Tuning a nanobody against a DUF2789 protein

The starting design is a 116-residue nanobody modelled against a DUF2789 domain-containing protein from Pseudomonadota. Every structure and verdict on binding here is computed, and none has been tested by experiment.

Target: MEQPIHSLASLFKQLGLDADDASIDAFIAQHSPLPEGMKISEAPFWTPAQAALLKEEILEDADWAVVVDELNVRLHPQH

Starting design: EVQLVESGGGLVQAGGSLRLSCAASGSISSIKKMGWYRQAPGKQRVVVASISSDGTARYSNSVKGRFTISRDNAKNTVYLQMNSLKPEDTAVYYCWLLDSSYIYYWGQGTQVTVSS

Computed backbone of the complex, before any changes:
């Protein structure tokens, strides 16, 4: 089969979260901003399984890099 | 404290090109990544491109083949060459920088408008 499409929606599906645009926006609004210097995988709102998926699969996969950049941009504080 | 200043935005006809620049200044630790996101009115921020300290560039699917990100380490400057511009590329483009302490810094944005 084809490679999975890498998007915020597909990332949220892998994390077991609702992946429609409104649900993604609400999740980010609820948890933004992360404390300065906090890596996305260390955020307290992940379940242990979600944090492990991020650390062990998502963050180590170059195909997810731009999607992770996008999530970081939206979750980290603006100065 | 780091400051990012974007330049190079403007009005261009569809099919045209623009080159954005983003210069970082201030007390800069080691840079891990620099990149660009854009935001159109009423839309969410979307990362367009990023470049790691080793020079590895990544692109969103919507801009692959049309945009090129590059950096000049001596000047702490990142560039976004935007070719084959489309009206849907119309947005404010923001530079961002991630340092070695995982602190993000943001620019003020530069408007890009692509007319048909």
């Amino acid at each position: 089969m084809e490679q999975p499409i890498h998007s915020l929606a597909s990332l949220f599906k892998q994390l077991g979260l609702d992946a429609d645009d409104a649900s993604i926006d609400a999740f980010i609004a609820q948890h933004s901003p992360l404390p300065e210097g906090m890596k996305i995988s260390e955020a307290p709102f992940w379940t242990p399984a979600q944090a492990a998926l991020l650390k062990e699969e998502i963050l180590e996969d170059a195909d997810w890099a731009v999607v992770v950049d996008e999530l970081n941009v939206r979750l980290h504080p603006q100065h | 404290e780091v400051q990012l200043v974007e330049s190079g935005g403007g009005l261009v006809q569809a099919g045209g090109s623009l080159r954005l620049s983003c210069a970082a200044s201030g007390s800069i630790s080691s840079i891990k990544k620099m990149g660009w996101y854009r935001q159109a009115p009423g839309k969410q921020r979307v990362v367009v491109a990023s470049i790691s300290s080793d020079g590895t560039a990544r692109y969103s699917n919507s801009v692959k083949g049309r945009f090129t990100i590059s950096r000049d380490n001596a000047k702490n400057t990142v560039y976004l060459q935007m070719n084959s511009l489309k009206p849907e590329d119309t947005a404010v483009y923001y530079c961002w920088l991630l340092d070695s302490s995982y602190i993000y810094y943001w620019g003020q944005g530069t408007q890009v408008t692509v007319s048909s």

Residues are numbered sequentially along each chain, not by an antibody scheme. The binder lies against a helix near the target's C terminus, using both its framework and its CDR loops. Around the target's D69, the binder's K33 forms a salt bridge, S50 makes a hydrogen bond and W96 packs. Framework residues Y37, R45, V47 and W106 gather at the target's V73, while the binder's R58 rests on the target's A65 and V66. Each design below adds swaps to the incumbent, the best design so far, and is judged against it.

The model says S101A leaves the interface about as strong as before. Serine and alanine in this CDR3 position both just graze the target's G37, so the hydroxyl seems to contribute little. The starting design remains the incumbent.

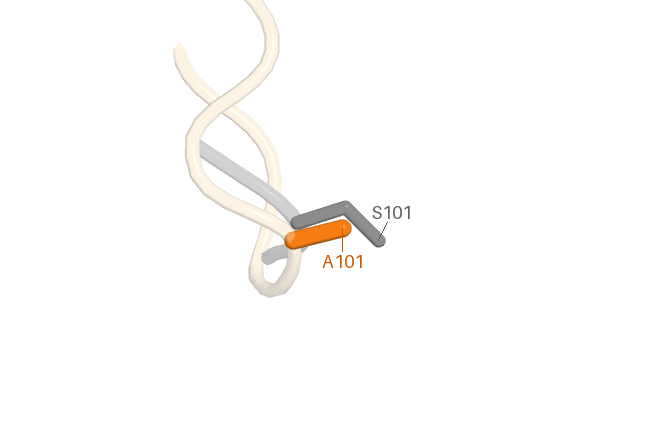
S101A, with no target residue near enough to draw; close-ups show old side chains in gray, new ones in orange and target residues in blue. Dashes in these pictures mark polar contacts in a single prediction; only those that persist from model to model count as bonds in the text.

According to the prediction, S50N makes the binder worse at holding the target. Asparagine keeps the hydrogen bond to the target's D69 and adds packing there, but the binder's K33 stops packing on D69, R58 leaves the target's V66, and W106 loses its hydrogen bond to the target's P77 backbone. The larger side chain may crowd its neighbors. The swap is dropped.

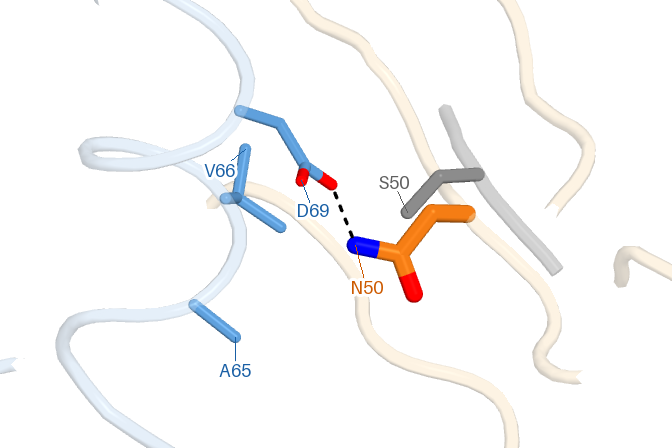
S50N beside target A65, V66 and D69.

Introduce S50G+W96L+Y102K and what you get is a steep decline in predicted binding, with no reliable placement on the target. The set removes a hydrogen bond to the target's D69, an aromatic ring against D69 and V73, and another against G37 and K39. Any of these losses could be responsible, and none of the swaps is kept.

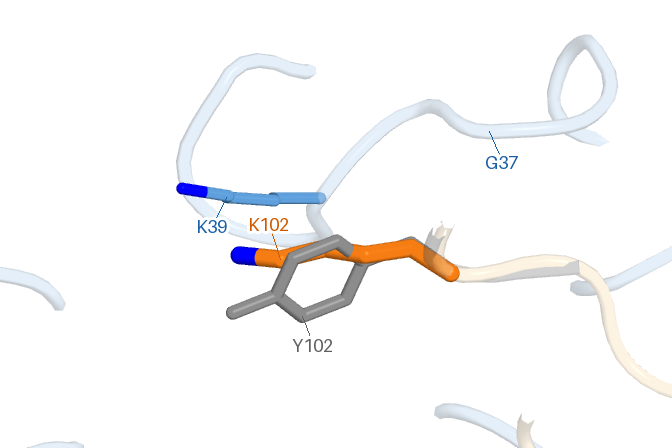
Y102K overlaid on the incumbent's pose, with target G37 and K39.

Predicted binding after Y104F is worse than the incumbent's. Phenylalanine packs on the target's N72 and H76 just as tyrosine does. Elsewhere, the binder's V46 gains contact with the target's E70, while Y102 loses its backbone hydrogen bond to the target's G37. The local contacts do not explain why the hydroxyl matters, but tyrosine stays.

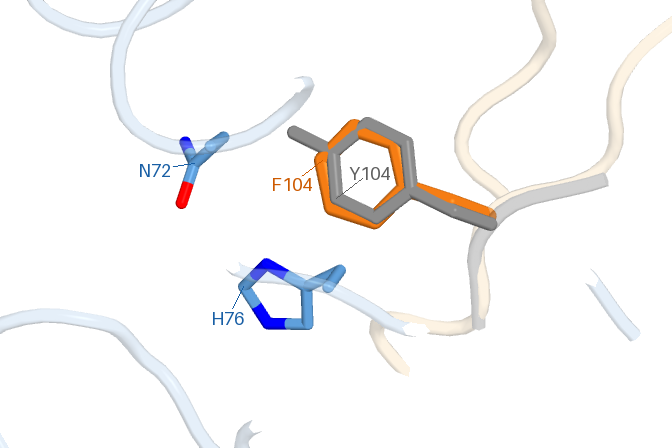
Y104F beside target N72 and H76.

R58F is predicted to strengthen binding to the target. The CDR2 phenylalanine gives up arginine's contact with the target's A65 but keeps V66, a greasy surface that plausibly prefers an uncharged partner. The pose also shifts, and the binder's Y37 and R45 gain hydrogen bonds to the target's H76. In exchange, the binder loses the hydrogen bonds from S50 to the target's D69 and from Y102 to G37, along with W96's packing on V73. This design becomes the incumbent.

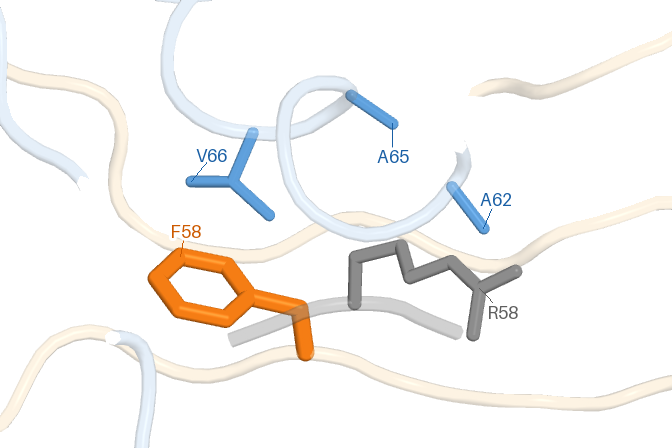
R58F with target A62, A65 and V66.

Were the binder to take on K33S+S101W+I103S, the expected result would be a large loss of binding. No credible complex emerges. Serine cannot replace K33's salt bridge to the target's D69, the binder loses I103's packing on the target's G37 and K39, and tryptophan adds bulk at a marginal contact. The effects cannot be separated, and the set is discarded.

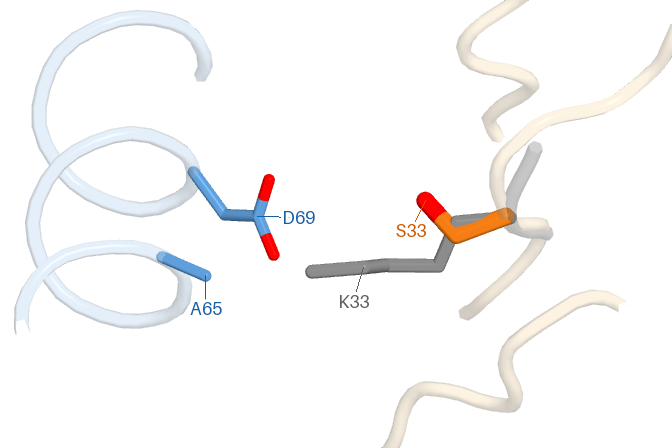
K33S overlaid on the incumbent's pose, with target A65 and D69.

The model says K33Y+F58R+S101G greatly weakens the interface, leaving the pose uncertain. The binder's position 58 returns to the less favored arginine, and glycine may loosen CDR3. As in the previous design, the positive charge facing the target's D69 disappears, which makes it a suspect without proving the case. The incumbent stands.

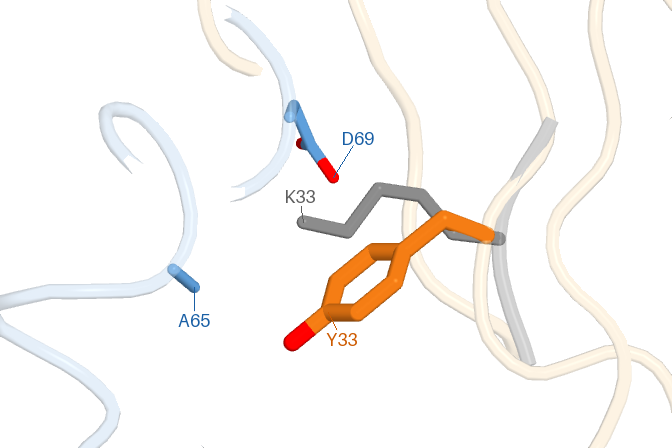
K33Y overlaid on the incumbent's pose, with target A65 and D69.

According to the prediction, K32R+K33R+F58Y makes the binder better at holding the target. R33 keeps the salt bridge to the target's D69 and packs on A65, where lysine packs on D69 itself. Tyrosine takes over phenylalanine's contact with the target's V66, and neither residue at the binder's position 32 touches the target consistently. This comparison cannot divide the credit, and all three swaps enter the new incumbent.

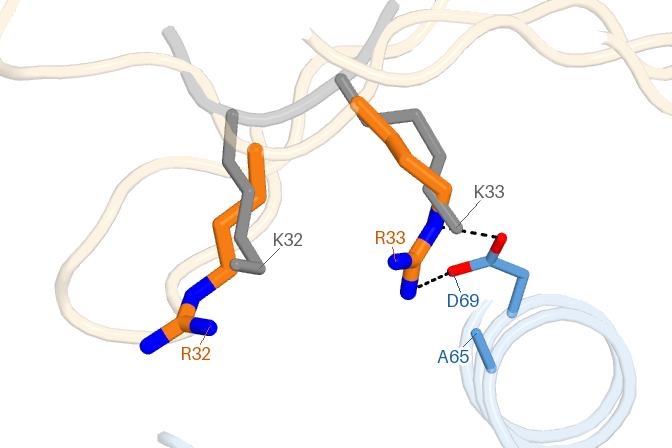
K33R and K32R with target A65 and D69.

Introduce Y58H and the model shows no real shift in binding. The smaller, more polar ring still covers the target's V66, and losing a separate contact between the binder's Y94 and the target's H79 has little apparent cost. A tie leaves the incumbent in place.

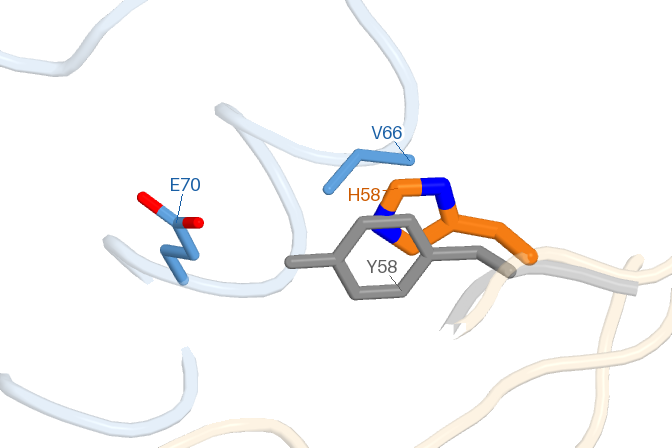
Y58H beside target V66 and E70.

Predicted binding after R33H is far worse than the incumbent's, and the binder finds no dependable pose. Histidine is shorter than arginine and mostly uncharged at neutral pH, so it probably cannot sustain the salt bridge to the target's D69. This time a lone swap points to the importance of position 33, and arginine stays.

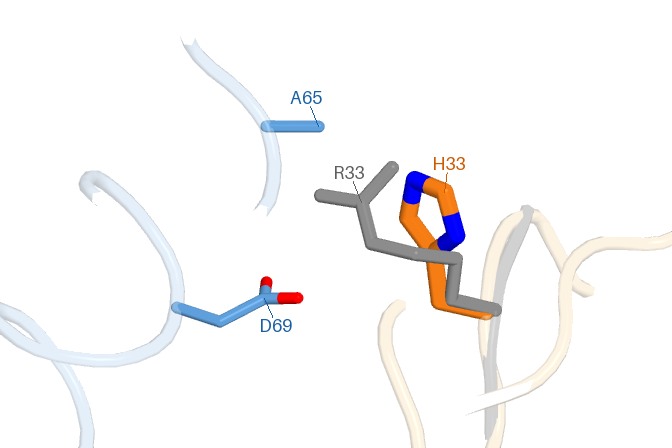
R33H overlaid on the incumbent's pose, with target A65 and D69.

Y104D is predicted to weaken binding sharply, to the point that the model cannot settle on a complex. In the incumbent, Y104 hydrogen-bonds to the target's D69 and packs on D69 and N72. Aspartate removes the ring and would put a negative charge near another, a likely source of repulsion. It is rejected.

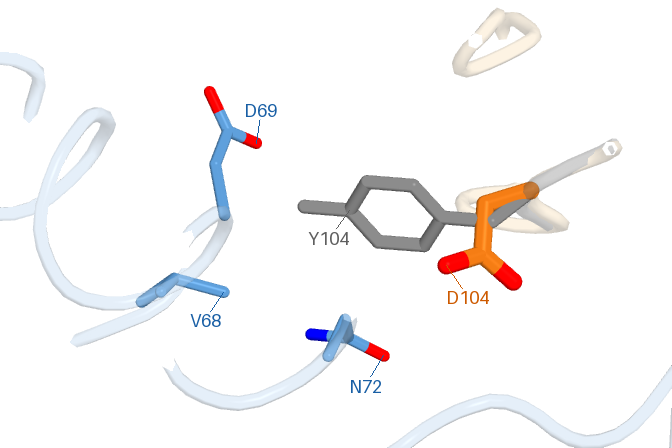
Y104D overlaid on the incumbent's pose, with target V68, D69 and N72.

Were the binder to take on Y58V, its expected binding would be essentially unchanged. Valine packs on the target's V66 as tyrosine does, suggesting that this contact needs no aromatic ring. The incumbent keeps Y58.

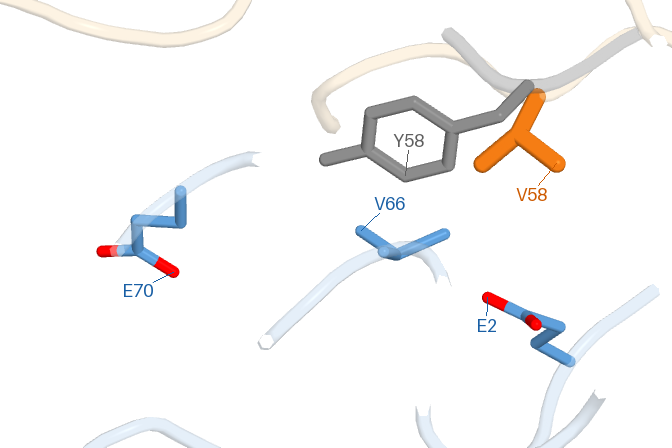
Y58V with target E2, V66 and E70.

The model says Y58I leaves the interface about as good as the incumbent's. Isoleucine also meets the target's V66, and the binder's Y94 again lets go of the target's H79 without evident harm. The position appears tolerant of different shapes, but nothing here displaces tyrosine.

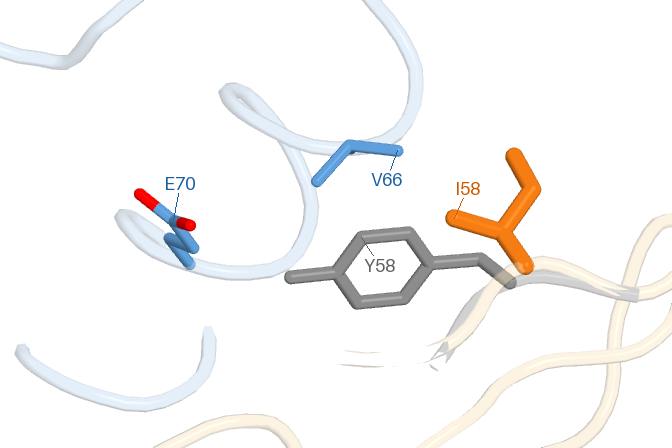
Y58I beside target V66 and E70.

According to the prediction, R33K makes the binder worse at holding the target. Lysine retains the salt bridge but packs on the target's D69 instead of A65. The binder's V47 gains contact with D69, while Y94 loses the target's H79. This reversal isolates one of the earlier three swaps and suggests that arginine's reach and broad, flat tip add something beyond charge. R33 is retained.

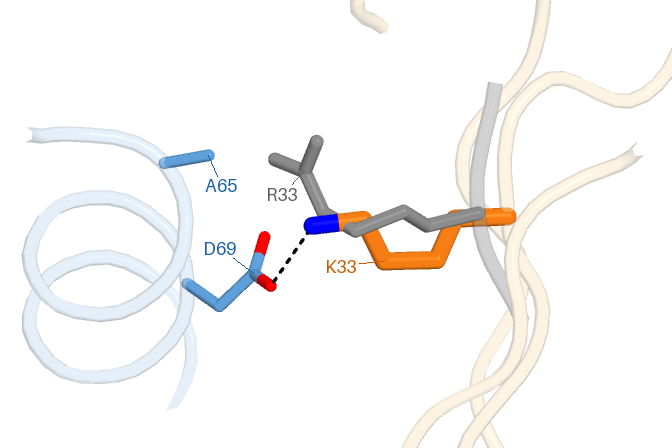
R33K beside target A65 and D69.

Introduce Y58P+W96S+Y102T and predicted binding falls drastically, with no trustworthy pose. The replaced aromatics cover the target's V66, D69, and K39 and L59, respectively. Proline may also distort the binder's backbone. Since smaller residues are tolerated at 58, suspicion falls on proline itself or the two CDR3 losses. The set is dropped.

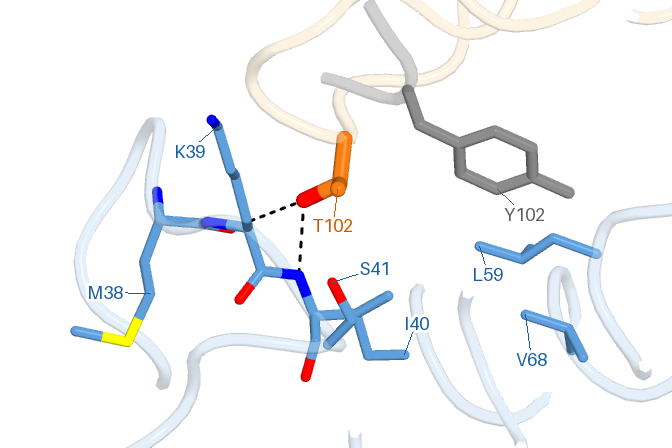
Y102T with target M38, K39, I40, S41, L59 and V68.

Predicted binding after M34R is better than the incumbent's, although neither side chain makes steady contact with the target. The binder's R32 gains a salt bridge to the target's E60, Q39 a hydrogen bond to Q78, and V47 packing on D69, while R45 stops packing on H76. The effect seems indirect, perhaps a repositioning of CDR1. This methionine usually points into a nanobody's core, so a charge here deserves caution, but the design becomes the incumbent.

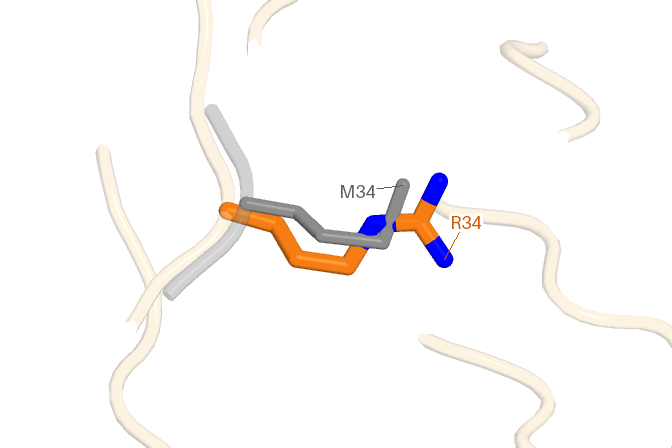
M34R, with no target residue near enough to draw.

S101L+I103T+Y104K is predicted to weaken binding severely, and no convincing pose remains. Leucine enlarges a residue that only brushes the target's K39, threonine reduces the hydrophobic bulk against G37, M38 and K39, and lysine replaces the tyrosine at D69 and N72. A charge complementary to D69 does not rescue this combination, though no single swap can be blamed. The incumbent holds.

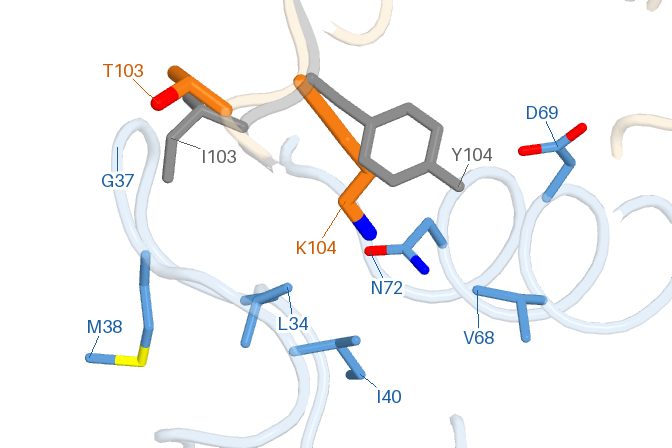
Y104K and I103T overlaid on the incumbent's pose, with target L34, G37, M38, I40, V68, D69 and N72.

Were the binder to take on Y102R, the modelled result would be weaker binding. Arginine keeps packing on the target's L59, hydrogen-bonds to its backbone and forms a salt bridge with E60, but gives up tyrosine's packing on K39 and V68. The binder's R45 gains packing on the target's R74, while R32 loses E60 and Q39 loses Q78. The new salt bridge seems merely to replace an existing one at the expense of packing, so tyrosine stays.

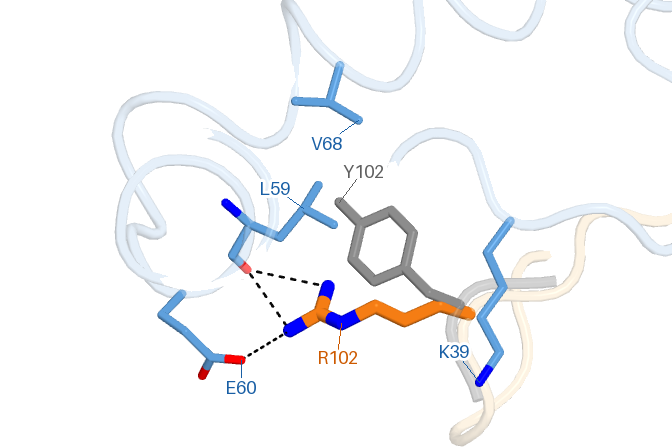
Y102R with target K39, L59, E60 and V68.

The best design overall carries K32R+K33R+M34R+R58Y relative to the start. It is predicted to bind far better than the starting design, with a confidently modelled interface.

Final design: EVQLVESGGGLVQAGGSLRLSCAASGSISSIRRRGWYRQAPGKQRVVVASISSDGTAYYSNSVKGRFTISRDNAKNTVYLQMNSLKPEDTAVYYCWLLDSSYIYYWGQGTQVTVSS

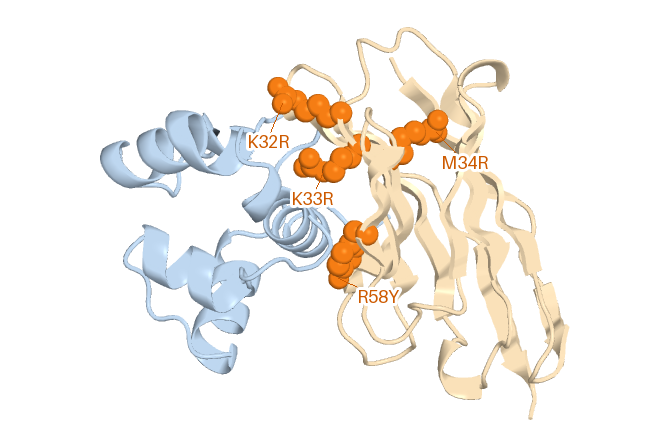
The final complex, with the target in pale blue, the binder in pale orange and side chains that differ from the start as orange spheres.

The predictions favor a binder organized around the target's D69, with arginine at binder position 33 for the salt bridge, tyrosine at 104 for packing and a hydrogen bond, and W96 alongside. The binder's Y102 and I103 supply aromatic and hydrophobic cover for the target's G37 to K39, L59 and V68. Position 58 appears to want an uncharged partner for the target's V66, with tyrosine, histidine, valine and isoleucine performing alike. Arginine at 34 helps indirectly, in a pose where R32 reaches the target's E60. Framework residues Y37, Q39, Q44, R45, V47 and W106 hold the target from D69 to Q78, though no swap tests them.

The predictions discourage removing the positive charge at binder position 33, replacing Y104 with phenylalanine or aspartate, enlarging S50 to asparagine, and trading Y102's packing for a salt bridge. Combinations that strip several contacting side chains at once also fare badly.